Computed single-substitution trials of a nanobody against a bacterial holo-[acyl-carrier-protein] synthase

The target is holo-[acyl-carrier-protein] synthase from a member of the Eggerthellaceae, possibly shown as one domain of the protein. Enzymes of this family attach the phosphopantetheine arm of coenzyme A to acyl carrier protein. Structures and binding outcomes alike are computed here; none has been measured in a laboratory.

Target sequence: MIIGIGTDILEHEQLAALDGKWDDAFFRRTFTPAEHAEALASTNPLHYFAGRFCVKESVIKAFNGWAETAQMKDIETLSDPTGEPRVYMRGALEGVLPDDTHVHVSISHDKHFSVAFVVGERP

The site combines a strand carrying Asp8 to Glu11, a helix carrying Glu13 to Leu18, a loop with Lys21 and Asp24, a helix from Ala25 to Thr30, and a further helical face with Phe53 and Glu57. Greasy residues (Leu15, Leu18, Phe26, Phe53) thus lie among acidic ones (Asp8, Glu11, Glu13, Glu57) and basic ones (Arg28, Arg29).

The binder is a nanobody, numbered sequentially along its chain. In the starting model, CDR2 supplies Phe52, Arg53, Arg55, Tyr56 and Tyr58; CDR3 supplies Tyr98, Arg103 and Arg105; CDR1 supplies Val33. Framework residues Glu44 and Asp61 form salt bridges with target Lys21 and with target Arg28 and Arg29, respectively. This design is the first reference.

Starting binder sequence: QVQLVESGGGLVQPGGSLRLSCAASRSILNFSVIGWYRQAPGKERESVASHFRGRYIYYADSVKGRFTISRDNAKNTVYLQMNSLKPEDTAVYYCTTYDRVLRERSWGQGTQVTVSS

A model of the two together, with the target as the first chain:
Amino acid sequence: MIIGIGTDILEHEQLAALDGKWDDAFFRRTFTPAEHAEALASTNPLHYFAGRFCVKESVIKAFNGWAETAQMKDIETLSDPTGEPRVYMRGALEGVLPDDTHVHVSISHDKHFSVAFVVGERP
Amino acid sequence: QVQLVESGGGLVQPGGSLRLSCAASRSILNFSVIGWYRQAPGKERESVASHFRGRYIYYADSVKGRFTISRDNAKNTVYLQMNSLKPEDTAVYYCTTYDRVLRERSWGQGTQVTVSS
């Protein structure tokens, strides 16, 4: 049973408007230390940050009734050993979704945009 | 190209207030990013405040609780209200915008703010 769906698209240039400092207020409040570390190790930090931002927005849209108090840092997306993105609910979001909820995420990029899709399902 | 003109800077005593204005030469409805940056002598430019995607507002830690970004769509103007000013706030303040339809970044020429006894 699908309990939520969310998507978001972001033009990379919007993040470039804050450019020059991956540790300014926007990035520090939006991304976890682990997301920062993965971004800086990636071949394109701007695309990485844009994709992870789209996941955070997509999660908020998908689970609006459960995620009302969420901060952007409470939604963490990290690559697993195979390189696939995995979403973790942190901080105020820990335990707020039903116990048997499975959260699926997909991220895509082109030159100018990143997009993410999030689907929440239960058996 | 959109033209951005900052105004409202000046000399103010510590604890005082200023309101900076950034007047745009066209509608600001398509601005997906609006930001204020500052640069003090001998320092790198830093982000002060931003309004992201019409929804998210971020402030530098050094100004949070004292500064407020806002906009007036009818006047095509963006504001930075600066309260409880400190000598450390002395800088040239710039507004910047990103127009999502034209895919165009713009910067103002800056306005000087000086906080001194």

Trial 1. The substitution is p.Tyr56Ser, in CDR2. In the reference, Tyr56 packs against target Phe53 and Glu57 and hydrogen-bonds to Glu57. Relative to the reference, p.Tyr56Ser is predicted to weaken the association with the target by a large margin, and the reference stands. The model finds no reliable placement for the variant. Serine keeps a hydroxyl but loses the aromatic ring, which probably leaves Phe53 poorly covered.

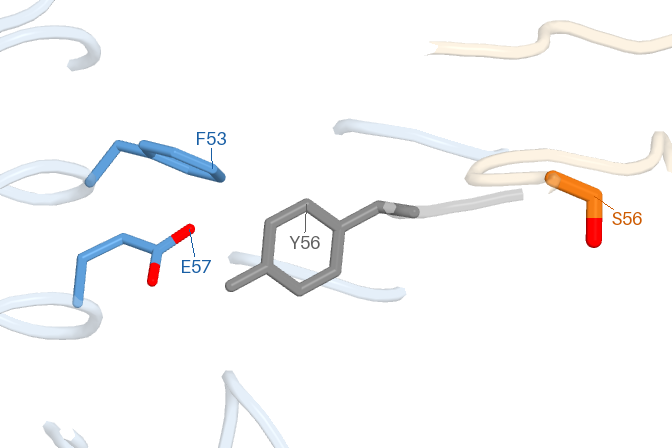
Close-up of p.Tyr56Ser laid onto the earlier design's pose, with the old side chain in gray, the new one in orange, and target Phe53 and Glu57 in blue. In every panel, a dashed line is a polar contact in that particular model; the text follows the consensus of the predictions, so the two can differ.

Trial 2. The same position now receives leucine, p.Tyr56Leu, again replacing the tyrosine that meets target Phe53 and Glu57. According to the prediction, p.Tyr56Leu makes the binder far worse at holding the target, and the reference is retained. Once more the computed complex does not settle into a trustworthy arrangement. Leucine is greasy but has neither ring nor hydroxyl, so greasiness alone seems insufficient here.

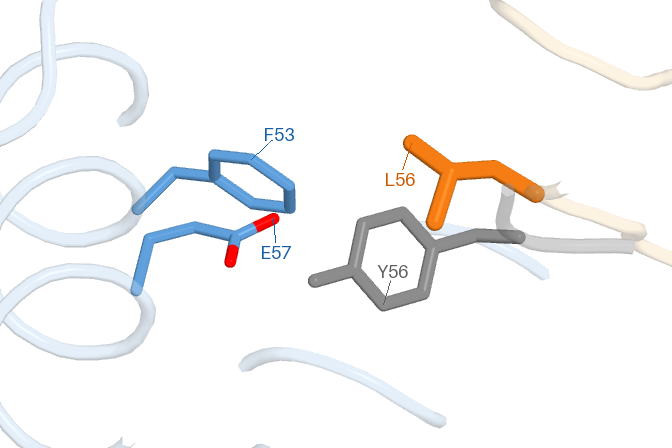
Close-up of p.Tyr56Leu laid onto the earlier design's pose, with target Phe53 and Glu57.

Trial 3. The substitution is p.Arg53Asp, in CDR2. Arg53 forms a salt bridge with target Asp8, hydrogen-bonds to the backbone of Ile9, and packs against Leu10 and Phe53. When p.Arg53Asp is modeled, the complex with the target is strongly destabilized, and the reference is unchanged. No dependable pose emerges. The likely reason is charge: aspartate would set a negative group near the negative Asp8, where a positive one had been.

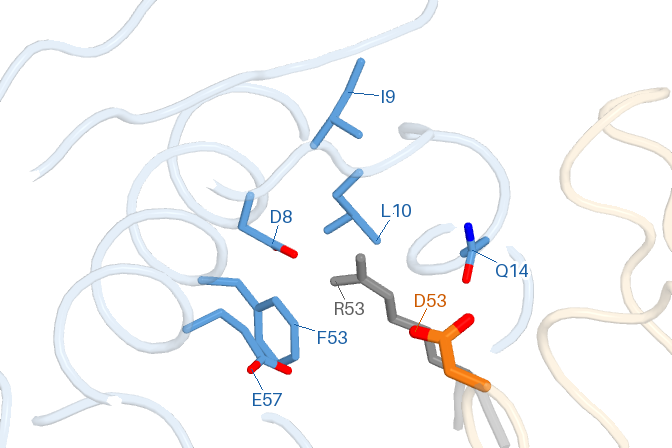
Close-up of p.Arg53Asp laid onto the earlier design's pose, with target Asp8, Ile9, Leu10, Gln14, Phe53 and Glu57.

Trial 4. The substitution is p.Phe52Ile, in CDR2. Phe52 packs against target Gln14, Leu15, Leu18 and Phe26, a largely greasy patch. For p.Phe52Ile and the target, the predicted effect is markedly unfavorable, so the reference carries on. The model cannot place the variant with confidence. Isoleucine is greasy too, but smaller and without a ring, and it probably fills this patch less well.

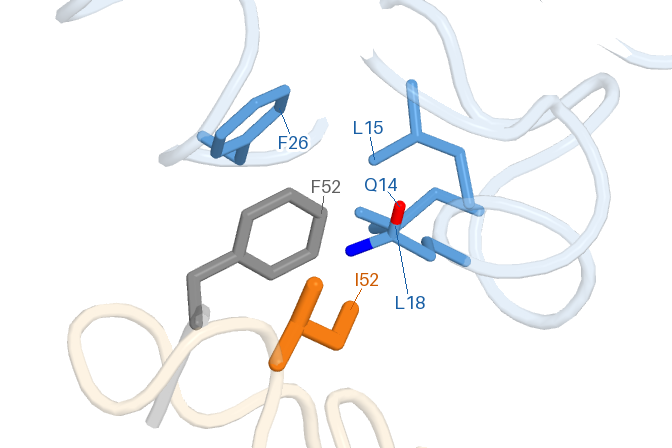
Close-up of p.Phe52Ile, with target Gln14, Leu15, Leu18 and Phe26.

Trial 5. Leucine is tried at the same place, p.Phe52Leu, facing the same four target residues. The predicted affinity conferred by p.Phe52Leu trails that of the reference by a wide margin, and the reference remains. Here too the binding pose is unreliable. Leucine branches differently from isoleucine but likewise lacks the ring, which suggests that an aliphatic side chain does not replace phenylalanine.

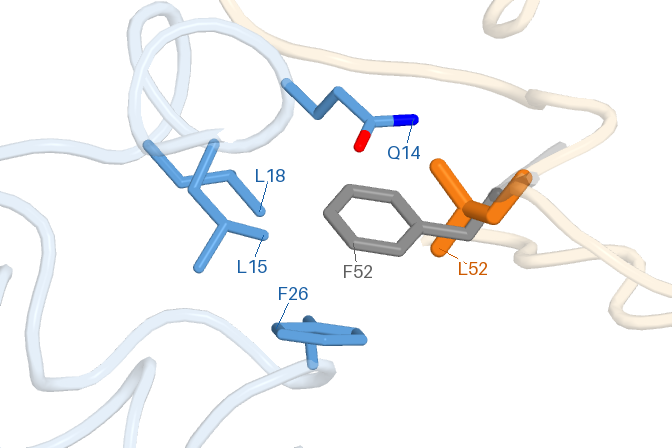
Close-up of p.Phe52Leu, with target Gln14, Leu15, Leu18 and Phe26.

Trial 6. The substitution is p.Tyr58Phe, in CDR2, which removes only a hydroxyl. Tyr58 packs against target Phe26 and Arg29 and hydrogen-bonds to Thr30. Despite p.Tyr58Phe, the interaction is predicted to be essentially undisturbed, and the reference is kept. Phe58 still packs against Phe26 and Arg29, while the hydrogen bond to Thr30 goes and binder Phe52 loses its packing on Leu18. The ring therefore appears to matter more than the hydroxyl.

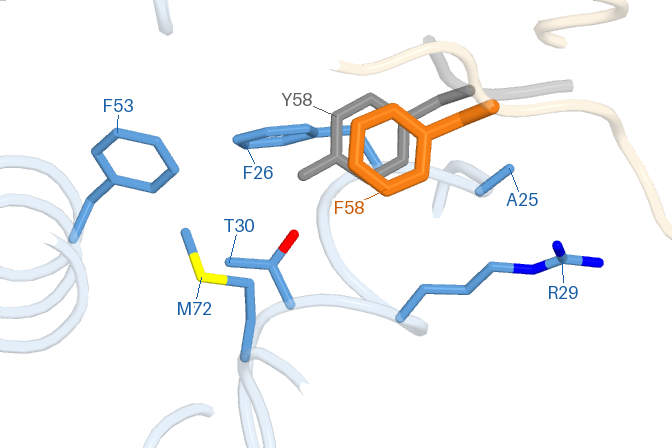
Close-up of p.Tyr58Phe, with target Ala25, Phe26, Arg29, Thr30, Phe53 and Met72.

Trial 7. The substitution is p.Arg100Gln, in CDR3. Arg100 lies at the edge of the interface, with only a slight contact to target Glu11. Relative to the reference, p.Arg100Gln is predicted to strengthen the association with the target. The variant becomes the new reference, and Gln100 is carried forward. Gln100 grazes Glu11 and Gln14, no more. Contacts this slight do not explain the gain.

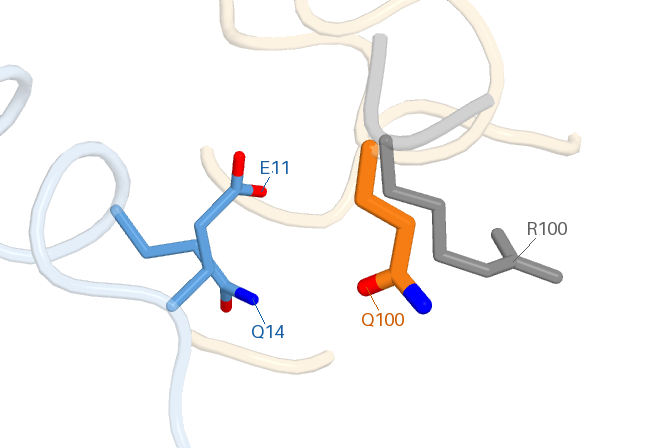
Close-up of p.Arg100Gln, with target Glu11 and Gln14.

Trial 8. The substitution is p.Arg105Gln, in CDR3. In the current reference, Arg105 forms a salt bridge with target Glu13, hydrogen-bonds to the backbone of Ala16 and Ala17, and packs against both alanines. According to the prediction, p.Arg105Gln makes the binder no better or worse at holding the target, and the reference keeps its arginine. Gln105 loses the salt bridge but still hydrogen-bonds to the backbone of Ala17 and packs there. Those remaining polar and packing contacts may be enough to compensate.

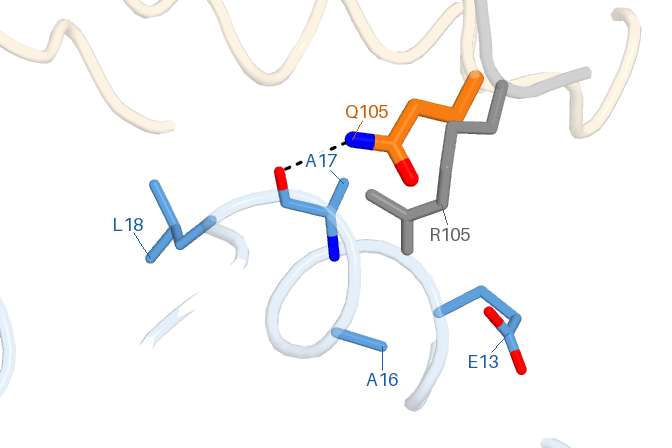
Close-up of p.Arg105Gln, with target Glu13, Ala16, Ala17 and Leu18.

Trial 9. Alanine replaces the same arginine, p.Arg105Ala, which otherwise reaches target Glu13, Ala16 and Ala17. When p.Arg105Ala is modeled, the complex with the target is heavily destabilized, and the reference stays. Ala105 keeps no lasting contact with the target. Alanine is short and cannot hydrogen-bond through its side chain, so it probably gives up what glutamine could preserve.

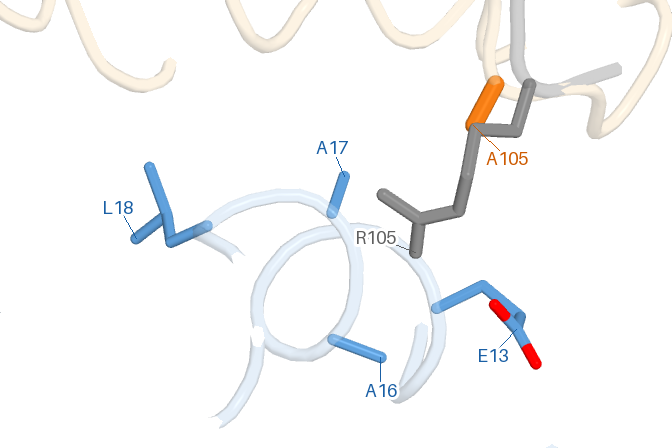
Close-up of p.Arg105Ala, with target Glu13, Ala16, Ala17 and Leu18.

Trial 10. The substitution is p.Tyr98Lys, in CDR3. Tyr98 hydrogen-bonds to target Glu11 and packs against Glu11, Glu13, Gln14 and Ala17. For p.Tyr98Lys and the target, the prediction is strongly unfavorable, and the reference holds. The variant has no pose that can be trusted. Lysine offers a positive charge near two glutamates, yet this does not seem to make up for the lost aromatic surface.

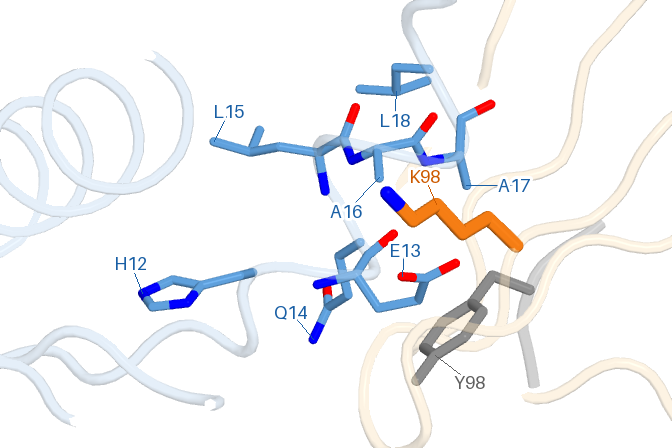
Close-up of p.Tyr98Lys laid onto the earlier design's pose, with target His12, Glu13, Gln14, Leu15, Ala16, Ala17 and Leu18.

Trial 11. The substitution is p.Val33Phe, in CDR1. Val33 packs against target Gln14, Ala17 and Leu18. The predicted affinity conferred by p.Val33Phe trails that of the reference, plainly though not drastically, and valine is retained. Phe33 still packs against Ala17 and Leu18 but no longer against Gln14, and binder Phe52 loses its packing on Leu18. The larger ring may crowd a spot that suits a compact side chain.

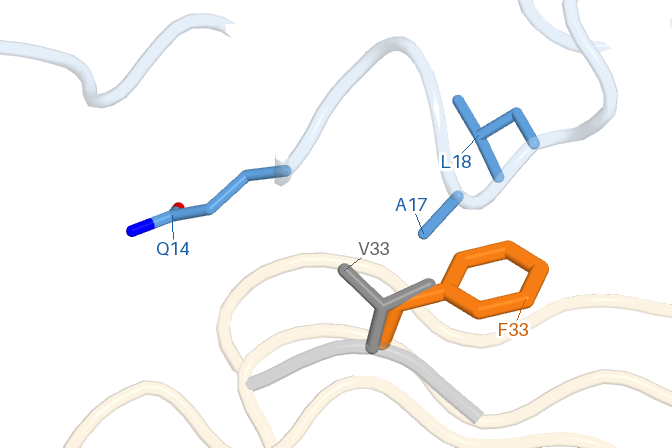
Close-up of p.Val33Phe, with target Gln14, Ala17 and Leu18.

Trial 12. The substitution is p.Tyr58His, in CDR2. Tyr58 now packs against target Ala25, Phe26 and Arg29 and hydrogen-bonds to Thr30. Due to p.Tyr58His, the interaction is predicted to be severely undermined, and the reference is not replaced. The model gives no reliable pose. Histidine is aromatic, but its ring is smaller and more polar than that of tyrosine or phenylalanine, and so probably a poorer partner for Phe26.

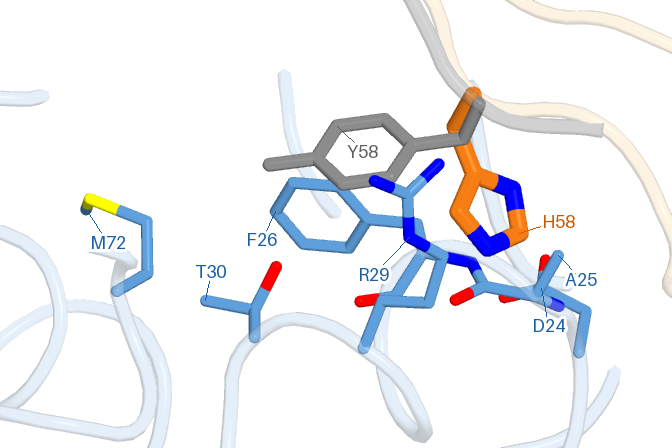
Close-up of p.Tyr58His laid onto the earlier design's pose, with target Asp24, Ala25, Phe26, Arg29, Thr30 and Met72.

Trial 13. Isoleucine is placed at the same position, p.Tyr58Ile, against the same target surface of Ala25, Phe26, Arg29 and Thr30. Relative to the reference, p.Tyr58Ile is predicted to weaken the association with the target greatly, and Tyr58 stays. The placement is again unreliable. Isoleucine is greasy but not aromatic, which suggests that this position needs a large ring and not merely a greasy group.

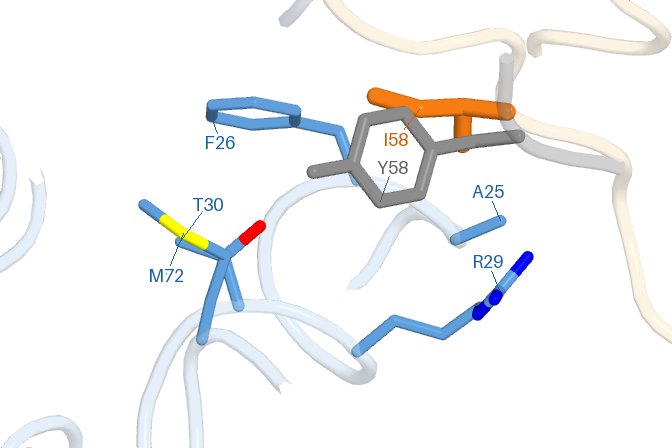
Close-up of p.Tyr58Ile laid onto the earlier design's pose, with target Ala25, Phe26, Arg29, Thr30 and Met72.

Trial 14. The substitution p.Phe52Ile returns, this time alongside Gln100. Phe52 now packs against target Phe53 as well as Gln14, Leu15, Leu18 and Phe26. According to the prediction, p.Phe52Ile makes the binder much worse at holding the target, and the reference remains. Ile52 makes only slight contact with Gln14, Leu15 and Leu18, and the binder shifts on the surface. Some contacts form elsewhere, such as Tyr56 on Phe26, while others go, including that of Arg53 with Phe53. The smaller side chain probably cannot anchor the loop.

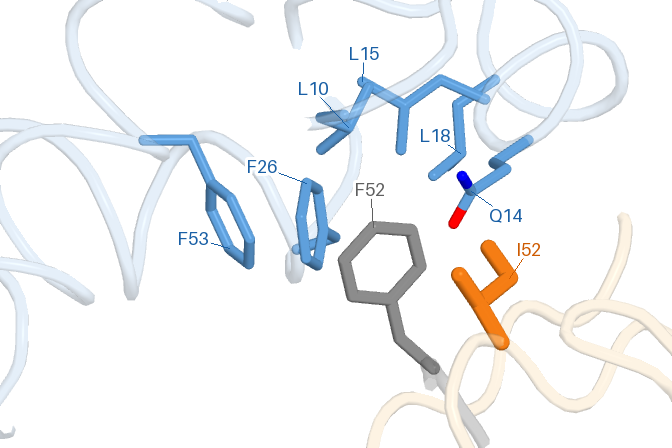
Close-up of p.Phe52Ile, with target Leu10, Gln14, Leu15, Leu18, Phe26 and Phe53.

Trial 15. Proline takes the same position, p.Phe52Pro, where phenylalanine meets those five target residues. When p.Phe52Pro is modeled, the complex with the target is greatly destabilized, and the reference is unchanged. No credible pose results. Proline is small, lacks an aromatic ring and restricts the backbone; any of these may contribute.

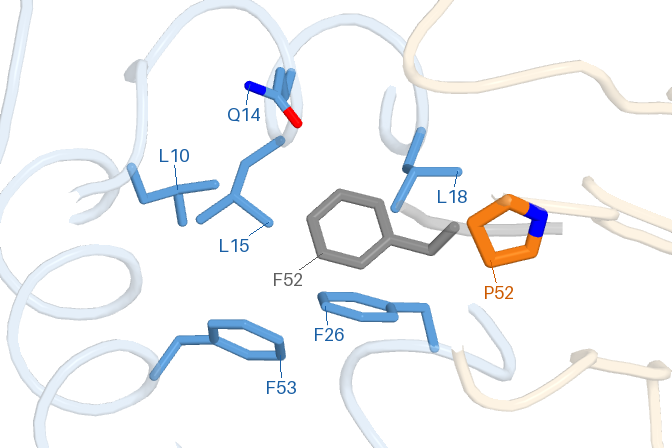
Close-up of p.Phe52Pro laid onto the earlier design's pose, with target Leu10, Gln14, Leu15, Leu18, Phe26 and Phe53.

Trial 16. The substitution p.Phe52Leu is also repeated beside Gln100, removing the same phenylalanine contacts. For p.Phe52Leu and the target, the predicted effect is highly unfavorable, and Phe52 is kept. The pose is still not dependable. The result matches the earlier leucine trial, and the missing ring remains the likeliest reason.

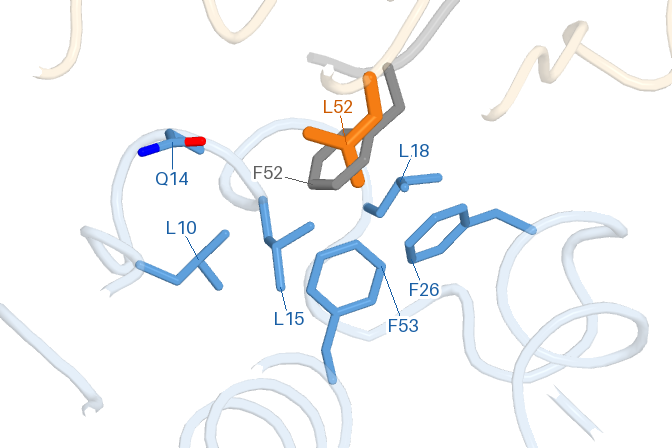
Close-up of p.Phe52Leu, with target Leu10, Gln14, Leu15, Leu18, Phe26 and Phe53.

Trial 17. The substitution is p.Ser50Ile, in CDR2. Ser50 has only a marginal contact with target Leu18. The predicted affinity conferred by p.Ser50Ile exceeds that of the reference, so the variant becomes the new reference, carrying Ile50 and Gln100. Ile50 packs against Leu18, a greasy match that plausibly helps. Elsewhere, the Arg45 backbone hydrogen-bonds to Lys21 and Ser47 hydrogen-bonds to Asp24, while Val33 loses Ala17, Phe52 loses Leu18, and Arg105 loses its bond to the Ala16 backbone.

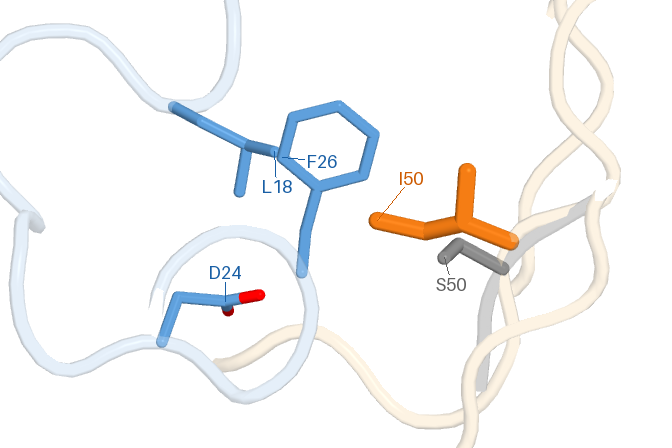
Close-up of p.Ser50Ile, with target Leu18, Asp24 and Phe26.

Trial 18. The substitution is p.Ser32Ala, in CDR1. Ser32 hydrogen-bonds to target Gln14. Due to p.Ser32Ala, the interaction is predicted to be reinforced, and the variant becomes the reference. Ala32 packs against Gln14 without the hydrogen bond. Binder Arg103 gains packing on Phe113, whereas the Arg45 backbone bond to Lys21 and the packing of Phe52 on Gln14 and of Arg53 on Leu10 disappear. These mixed changes do not clearly explain the gain.

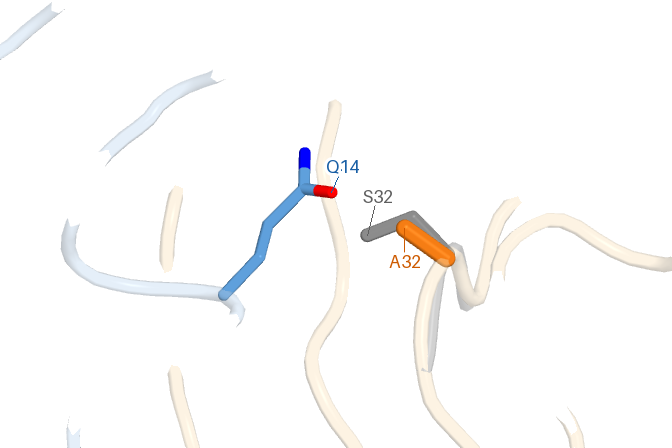
Close-up of p.Ser32Ala, with target Gln14.

The best design overall is therefore the last reference, p.Ser32Ala+p.Ser50Ile+p.Arg100Gln. It is predicted to bind far better than the starting design, with a confidently modeled interface.

Final binder sequence: QVQLVESGGGLVQPGGSLRLSCAASRSILNFAVIGWYRQAPGKERESVAIHFRGRYIYYADSVKGRFTISRDNAKNTVYLQMNSLKPEDTAVYYCTTYDQVLRERSWGQGTQVTVSS

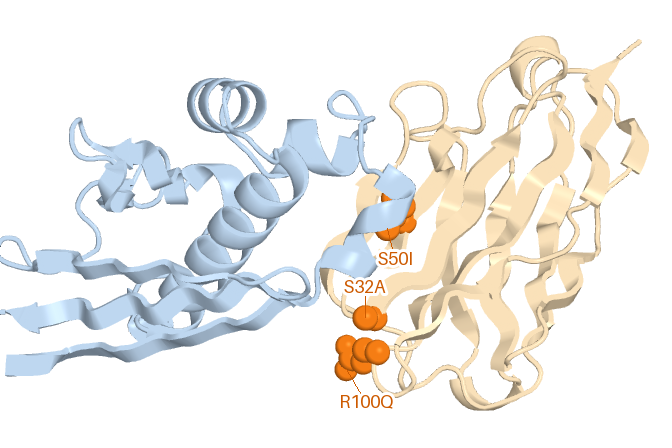
The whole final complex, with the target in pale blue, the binder in pale orange, and the side chains that differ from the start as orange spheres.

What this target wants from a binder, as far as the predictions show, is above all an aromatic CDR2. Position 52 favors phenylalanine over the greasy patch of Leu15, Phe26 and Phe53; isoleucine, leucine and proline all fare far worse. Position 58 accepts tyrosine or phenylalanine against Phe26 and Arg29, but not histidine or isoleucine. Position 56 favors tyrosine beside Phe53 and Glu57 over serine or leucine, though the trials do not separate the roles of ring and hydroxyl.

Charge and reach matter around these rings. Position 53 favors arginine opposite Asp8, and an acidic side chain there is best avoided. Position 105 favors a side chain long enough to hydrogen-bond to the target's backbone, whether arginine or glutamine, and not alanine. At position 98 the predictions favor tyrosine over lysine, despite the acidic surroundings. The salt bridges of Arg55 with Glu57 and of Asp61 with Arg28 and Arg29 persist in the final model, but no trial tests them.

Near the helix bearing Gln14 and Leu18, the predictions favor compact side chains in CDR1: valine over phenylalanine at position 33, and alanine over serine at position 32. Isoleucine at position 50 is favored over serine, probably because it covers Leu18. Glutamine is favored over arginine at position 100, for reasons the contacts leave open. Each of these conclusions rests on a single comparison and is less secure than the repeated pattern at positions 52 and 58.